# Fitting a nanobody to a tail fibers protein

This site on the tail fibers protein poses a mixed chemical problem. Its strands and loops place nonpolar side chains beside charged ones, so a binder must cover greasy surface without leaving polar groups buried and unpaired.

Target sequence: MKTRYIVKVVGEHSQVNTTDVTALAFEVVSGIVIFHNGDIKAPEFAVDSSLFISATKVTVVANSSK

Starting nanobody: EVQLVESGGGVVQPGGSLRLSCAASGFTSGILYYYWYRQAAGIERELIASIKLLGELSYVDSVKGRFTISRDNSENTMYLQMNSLRAEDTGLYYCATLARQGLFYRPVWGQGTLVTVSS

Backbone model:
């Protein structure tokens, strides 16, 4: 099942930029943090690993508005 | 932003060949991956081939040896050469990219080109 991640990265002027990514998993491949839905060959989101701070699972809040 | 236009789809007999094109325009210097997906009726899109940033090629087993993905950087165009086509290759073929949007890379999709393999 897909998981919602809160992804934090270093932006311009060393500020922390945050975004949400829904994916099955993430991996670090050749200096890139990639997020995928079961196929690492087709990432649906990526960020340069030199900017990457964290990816935190959001596991408490259920999405009731399917 | 990046825009993708697929072309080259059509009707072909089993055993035949087609070459699909994916022309990228806009902010193409930010493209990290190019993909080909296909979608048969009633099925979710299936990744079939990709080209990674450093030129590594990847294919799903069902097309290995029959399909070849390539890229012409001077024209910002990606190709899919499809040989030895089979009826099960019928579907809508999509070009997609993982393209830079600010600090992140996100998907951009074309509209698709139809491939029909029938006798």
């Amino acid at each position: 099942m897909k998981t919602r991640y809160i992804v934090k990265v270093v932006g311009e002027h060393s500020q922390v930029n945050t975004t949400d990514v829904t994916a099955l998993a993430f991996e670090v491949v050749s200096g890139i943090v990639i997020f995928h839905n079961g196929d690492i060959k087709a990432p649906e989101f990526a960020v340069d690993s030199s900017l990457f701070i964290s990816a935190t699972k959001v596991t408490v809040v259920a999405n009731s508005s399917k | 932003e990046v825009q993708l236009v697929e072309s080259g789809g059509g009707v072909v007999q089993p055993g035949g060949s087609l070459r699909l094109s994916c022309a990228a325009s806009g902010f193409t210097s930010g493209i990290l991956y190019y993909y080909w997906y296909r979608q048969a009726a009633g099925i979710e899109r299936e990744l079939i081939a990709s080209i990674k940033l450093l030129g590594e090629l990847s294919y799903v087993d069902s097309v290995k040896g029959r399909f070849t993905i390539s890229r012409d950087n001077s024209e910002n165009t990606m190709y899919l050469q499809m040989n030895s086509l089979r009826a099960e290759d019928t579907g809508l073929y999509y070009c997609a990219t993982l393209a830079r949007q600010g600090l992140f890379y996100r998907p951009v999709w074309g509209q698709g080109t139809l491939v029909t393999v029938s006798s």

The structures are computed rather than measured, so every effect on binding is a prediction. Numbering is sequential along each chain, with no antibody scheme, and residues belong to the nanobody unless marked as the target's.

## 1. Tyr33Gln + Phe104Thr

Q: Should Tyr33Gln + Phe104Thr go into affinity maturation?

A: No; it is predicted to undermine binding. In the starting design, Tyr33 in CDR1 rests on target Pro43, while Phe104 in CDR3 covers target Val9, Thr19, Phe45 and Val47. Smaller polar residues probably sacrifice this packing, though the variant cannot be placed reliably.

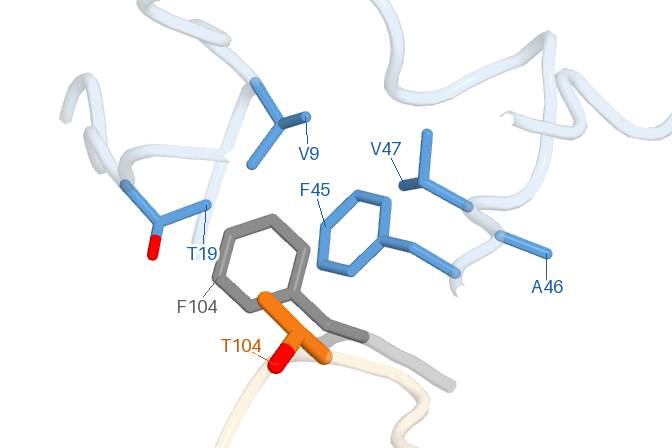
Phe104Thr laid onto the earlier pose near target Val9, Phe45 and Val47, with the old side chain gray, the new orange and target residues blue. Throughout, dashed lines are the polar contacts of just the one model drawn; the text counts only contacts that most of the models share.

## 2. Tyr33Phe + Tyr105Val

Q: With Tyr33Phe + Tyr105Val, would the complex be more or less stable?

A: Less stable, by prediction. Tyr105 in CDR3 lies against target Ala46, and their backbones hydrogen-bond. The new contacts are uncertain; losing either this ring or the Tyr33 hydroxyl could be responsible.

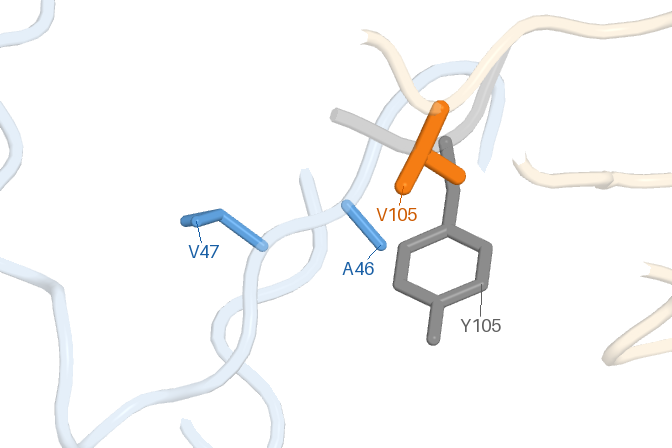
Tyr105Val laid onto the earlier pose beside target Ala46 and Val47.

## 3. Tyr35Gln + Tyr59Trp

Q: What verdict does Tyr35Gln + Tyr59Trp earn?

A: Favourable; predicted binding goes up, making this the best design so far. Tyr35 in CDR1 covers target Ala42 and Pro43, whereas glutamine only grazes that alanine. Position 59 in CDR2 loses its faint contact with target Lys41.

The benefit may therefore be indirect. Tyr33 gains contact with target Ala42 and a hydrogen bond to the target's Pro43 backbone, and Lys52 forms a salt bridge with target Asp39, although Leu47 and Pro107 lose packing.

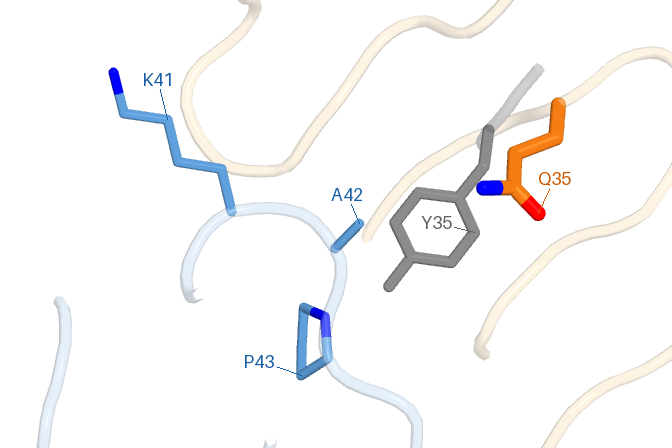
Tyr35Gln beside target Lys41, Ala42 and Pro43.

## 4. Tyr33Asn + Tyr105Phe + Arg106Leu

Q: Should I prioritize Tyr33Asn + Tyr105Phe + Arg106Leu?

A: No; modelled binding falls sharply. Tyr105 now hydrogen-bonds to target Asp48, which a phenylalanine side chain cannot do. Asn33 may be too short to reach the target's Pro43 backbone, and Leu106 in CDR3 may not reproduce arginine's fit against target Phe45. Without a dependable pose, all remain suspects.

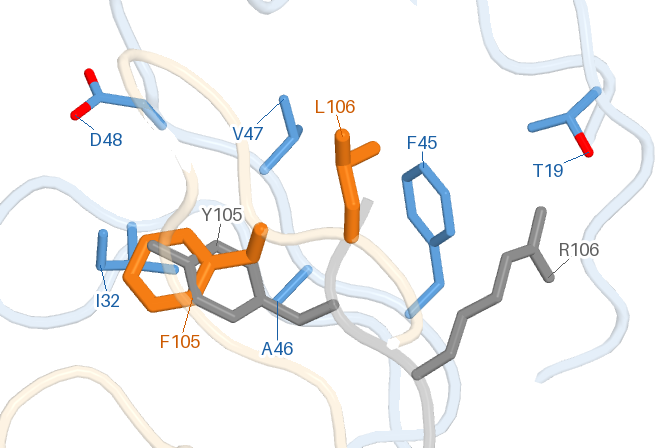
Tyr105Phe + Arg106Leu near target Phe45, Ala46 and Asp48.

## 5. Tyr33Phe + Leu53Asp + Arg100Tyr

Q: Is Tyr33Phe + Leu53Asp + Arg100Tyr affinity-enhancing, reducing or neutral?

A: Strongly reducing, as computed. Leu53 in CDR2 contacts target Val29 and Lys41, and aspartate would put charge against the nonpolar valine. The other swaps remove the Tyr33 hydroxyl and the CDR3 charge that pairs with target Asp48. Each loss is plausibly costly, but the new arrangement is unresolved.

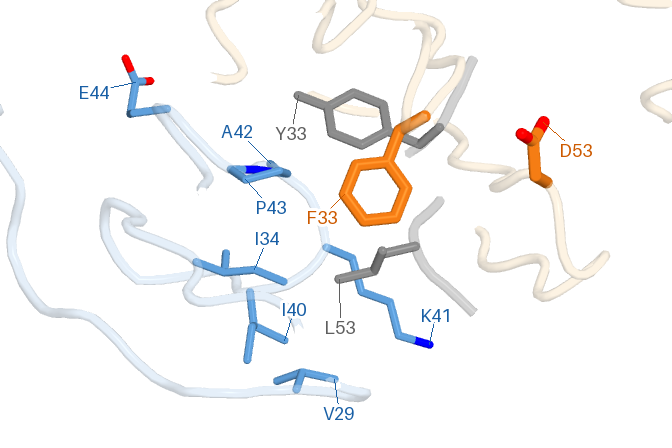
Tyr33Phe + Leu53Asp near target Val29, Lys41 and Pro43.

## 6. Tyr105Val

Q: How does Tyr105Val alone change affinity?

A: It is expected to lower it greatly. Tyrosine touches target Ile32, Ala46 and Val47 and hydrogen-bonds to target Asp48. Valine could in principle keep the backbone bond to target Ala46, yet no convincing pose emerges, suggesting that the side chain itself matters.

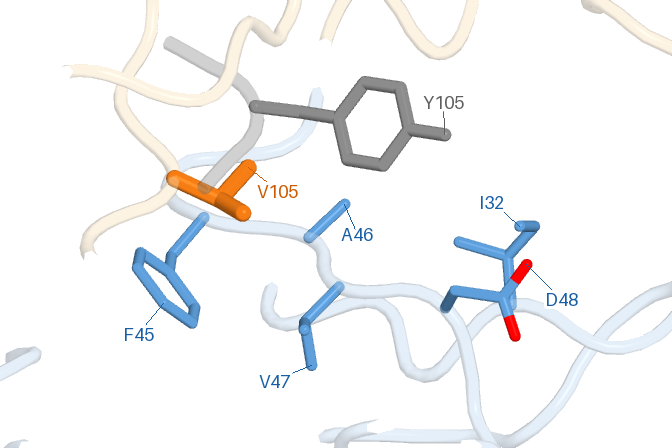
Tyr105Val near target Ile32, Ala46 and Asp48.

## 7. Leu98Tyr

Q: Does Leu98Tyr belong in affinity maturation?

A: No; it is predicted to undermine binding severely. Leu98 in CDR3 nestles against target Pro43, Glu44 and Phe45. Tyrosine's placement is uncertain, but its long, rigid side chain may crowd this stretch.

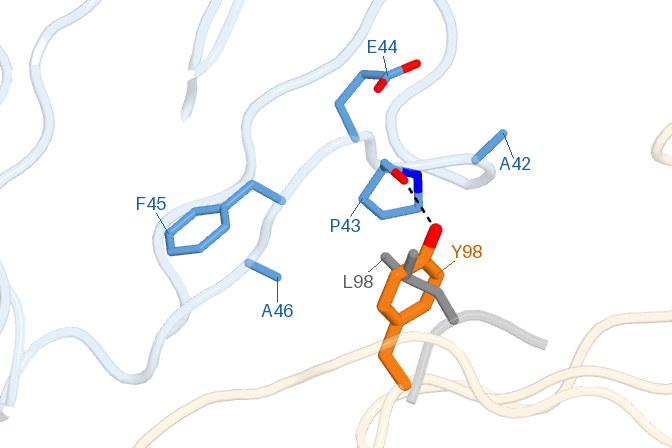
Leu98Tyr beside target Pro43, Glu44 and Phe45.

## 8. Leu32His + Tyr105Ser

Q: Would Leu32His + Tyr105Ser make the complex more or less stable?

A: Much less stable in the prediction, with no clear geometry. Leu32 in CDR1 only brushes target Ile32 and Ala46. Serine, like valine, removes the Tyr105 ring, which could suffice to explain the drop, though histidine may contribute.

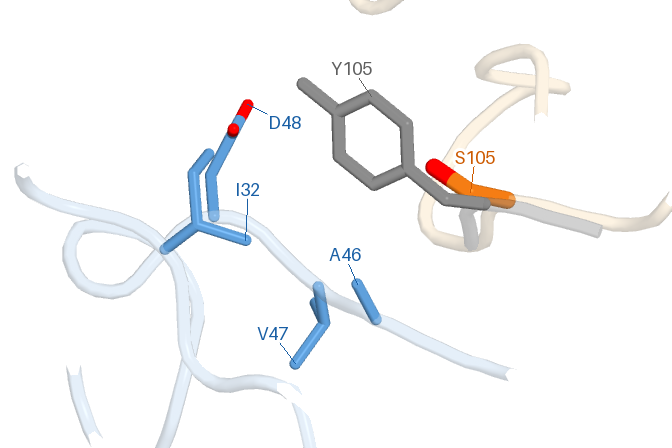
Tyr105Ser laid onto the earlier pose near target Ile32, Ala46 and Asp48.

## 9. Leu98Phe + Pro107Asn

Q: What is the verdict on Leu98Phe + Pro107Asn?

A: Very unfavourable; computed binding drops steeply. Pro107 in CDR3 scarcely meets target Glu44, but may stiffen its loop. Phenylalanine again puts a ring where Leu98 fits against target Pro43 through Phe45. Crowding or loosening could be at work; the structure is too uncertain to say.

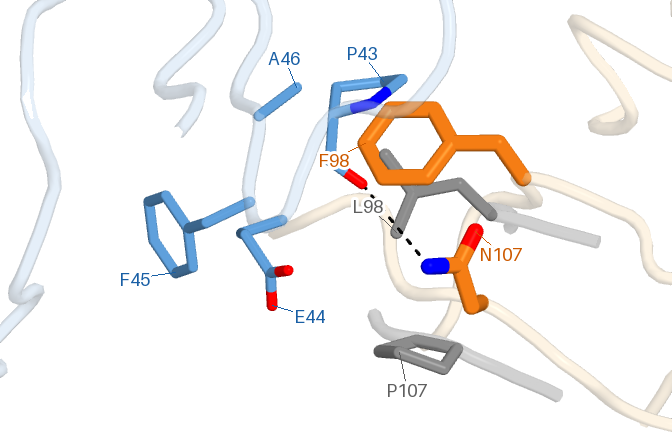
Leu98Phe + Pro107Asn near target Pro43, Glu44 and Phe45.

## 10. Lys52Thr + Trp59Tyr + Pro107Arg

Q: Should I prioritize Lys52Thr + Trp59Tyr + Pro107Arg?

A: Yes; predicted binding rises, and this becomes the best design so far. Unlike proline, Arg107 forms a salt bridge and a backbone hydrogen bond with target Glu44, and bonds to the backbone of target Ala42 and Pro43. Thr52 in CDR2 gives up the salt bridge to target Asp39, while position 59 still has no lasting contact.

Elsewhere, Gln35 gains a hydrogen bond to the target's Lys41 backbone, while Tyr33 and Leu53 lose their bonds to target backbone and shift their packing. Arginine is a plausible contributor, but its effect is not isolated.

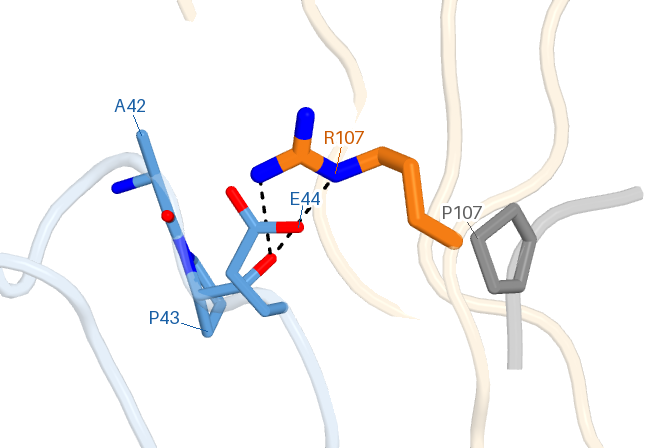
Pro107Arg beside target Ala42, Pro43 and Glu44.

## 11. Leu98Ile + Tyr105Asp

Q: How would you categorise Leu98Ile + Tyr105Asp?

A: Strongly affinity-reducing, by prediction. Isoleucine branches closer to the backbone than leucine and may fit target Pro43 through Phe45 poorly. Aspartate removes the ring lying on target Ala46 and might repel target Asp48. No trustworthy pose settles either idea.

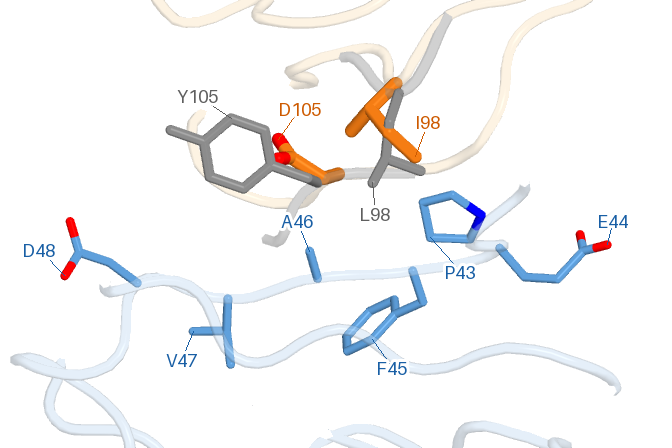
Leu98Ile + Tyr105Asp laid onto the earlier pose along target Pro43 through Asp48.

## 12. Tyr33His + Leu53Gly + Tyr105His

Q: How does Tyr33His + Leu53Gly + Tyr105His change affinity?

A: Modelled affinity falls a long way. Tyr33 now lies against target Ile34, Lys41 and Pro43, and Leu53 against target Val29, Ser30 and Ile32. Glycine has no side chain and histidine is smaller and more polar than tyrosine, so packing probably suffers, though the new contacts are unknown.

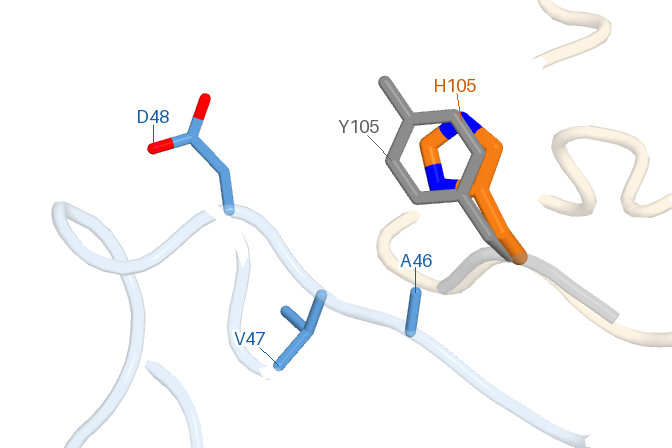
Tyr105His beside target Ala46, Val47 and Asp48.

## 13. Leu32Phe + Tyr105Arg

Q: Should Leu32Phe + Tyr105Arg enter affinity maturation?

A: No; it is expected to weaken binding greatly. Phenylalanine may be too bulky where Leu32 meets target Ile32, and arginine trades the flat ring on target Ala46 for a flexible, charged chain. Neither can be positioned with confidence.

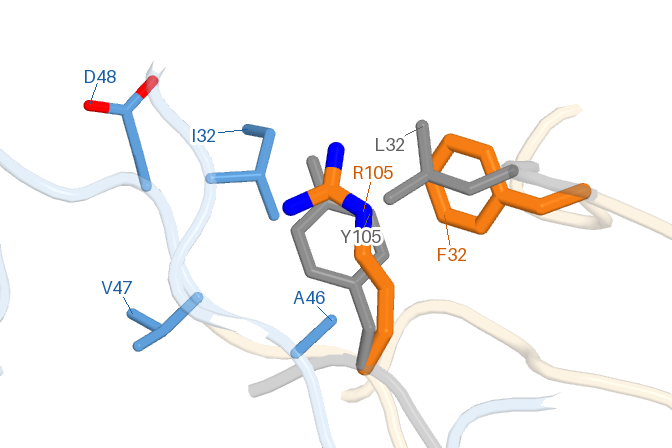
Leu32Phe + Tyr105Arg near target Ile32, Ala46 and Asp48.

## 14. Tyr33Val + Leu53His + Arg106Asn

Q: With Tyr33Val + Leu53His + Arg106Asn, is the complex more or less stable?

A: Far less stable, as modelled, and poorly defined. Arg106 rests on target Phe45 and hydrogen-bonds to target Thr19, a span asparagine probably cannot cover. Valine shortens the Tyr33 side chain, and histidine brings polarity toward target Val29 and Ile32.

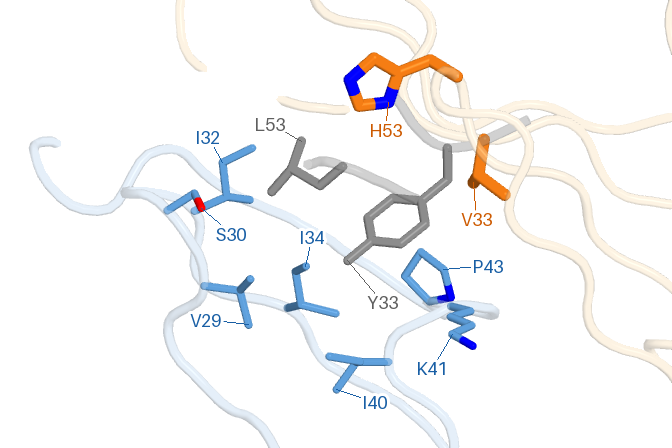
Tyr33Val + Leu53His near target Val29, Ile32, Ile34 and Pro43.

## 15. Tyr33Thr + Ser50Tyr + Phe104Asn

Q: What verdict fits Tyr33Thr + Ser50Tyr + Phe104Asn?

A: Very unfavourable; predicted binding goes far down. Asparagine seems a poor substitute for Phe104 against target Val9, Phe45 and Val47. Tyr33 also loses its ring, while Ser50 in CDR2, which skims target Lys41, gains bulk. With several swaps and no settled pose, the cause stays open.

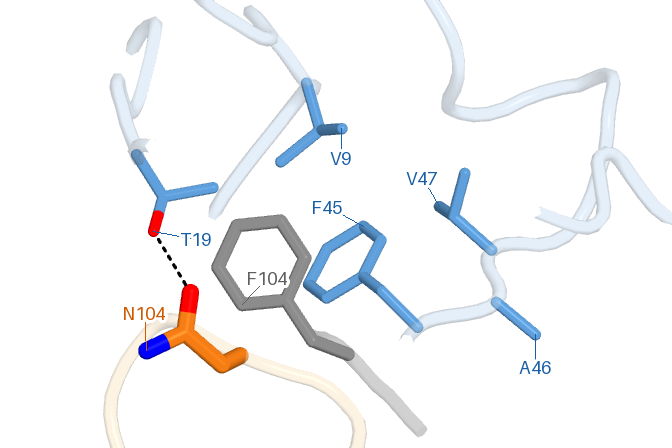
Phe104Asn near target Val9, Thr19, Phe45 and Val47.

## 16. Gln35Trp

Q: Should I prioritize Gln35Trp?

A: Yes; computed binding rises, giving the best design so far. Tryptophan keeps glutamine's hydrogen bond to the target's Lys41 backbone and adds packing against target Ala42 and Pro43. Indole offers both an NH donor and a broad face, which likely explains the gain. Arg107 meanwhile exchanges its backbone bond with target Glu44 for packing, keeping the salt bridge.

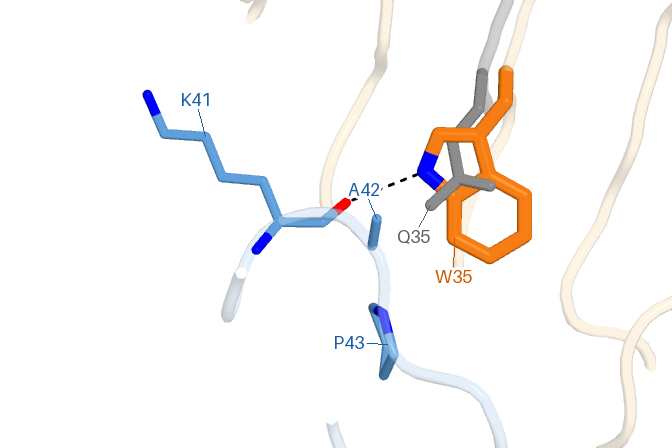
Gln35Trp beside target Lys41, Ala42 and Pro43.

## 17. Leu98Tyr

Q: With Trp35 and Arg107 present, how would you categorise Leu98Tyr?

A: Strongly affinity-reducing in the prediction, as before. Leucine still meets target Pro43, Glu44 and Phe45, and tyrosine again yields no reliable placement. The intervening swaps apparently make no room for it.

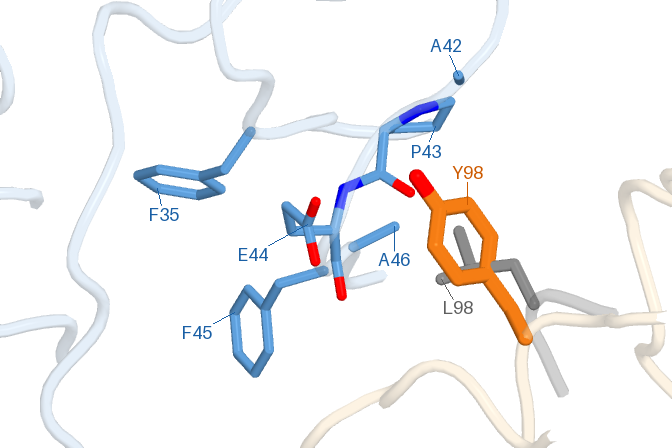
Leu98Tyr laid onto the earlier pose near target Pro43, Glu44 and Phe45.

## What this target wants

The best design overall is variant 16, predicted to bind far better than the start, with moderate confidence in its modelled interface. Its net changes are Tyr35Trp + Lys52Thr + Pro107Arg.

Final sequence: EVQLVESGGGVVQPGGSLRLSCAASGFTSGILYYWWYRQAAGIERELIASITLLGELSYVDSVKGRFTISRDNSENTMYLQMNSLRAEDTGLYYCATLARQGLFYRRVWGQGTLVTVSS

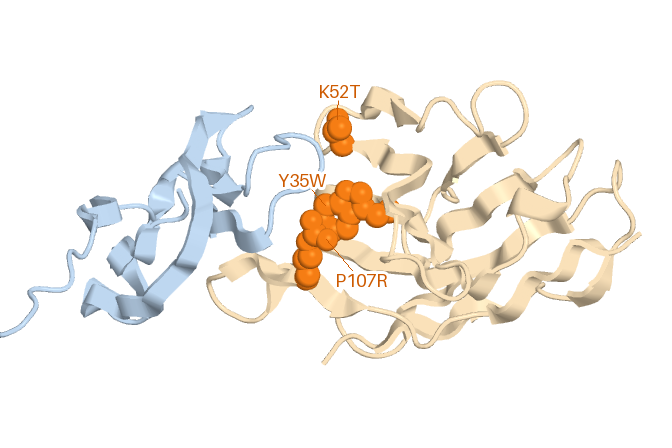
The final complex, with the target pale blue, the binder pale orange and side chains that differ from the start as orange spheres.

The predictions favor packing combined with backbone hydrogen bonds along target Lys41 through Ala46. That means tryptophan at 35, leucine at 98 and tyrosine at 105, each supported by a single swap. Arginine at 107 complements target Glu44, though its evidence comes from a combined variant.

Around this core, the models favor rings at 33 and 104 and leucine at 53 to cover nonpolar target surface, with Arg106 reaching across target Phe45 to target Thr19. These preferences also rest on combined swaps. Leu103 adds contact with target Val9, Gly11 and Asn17 but is never varied.

The predictions argue against aromatic bulk at 98, replacing Tyr105, and putting small or polar side chains at 33, 53 and 104.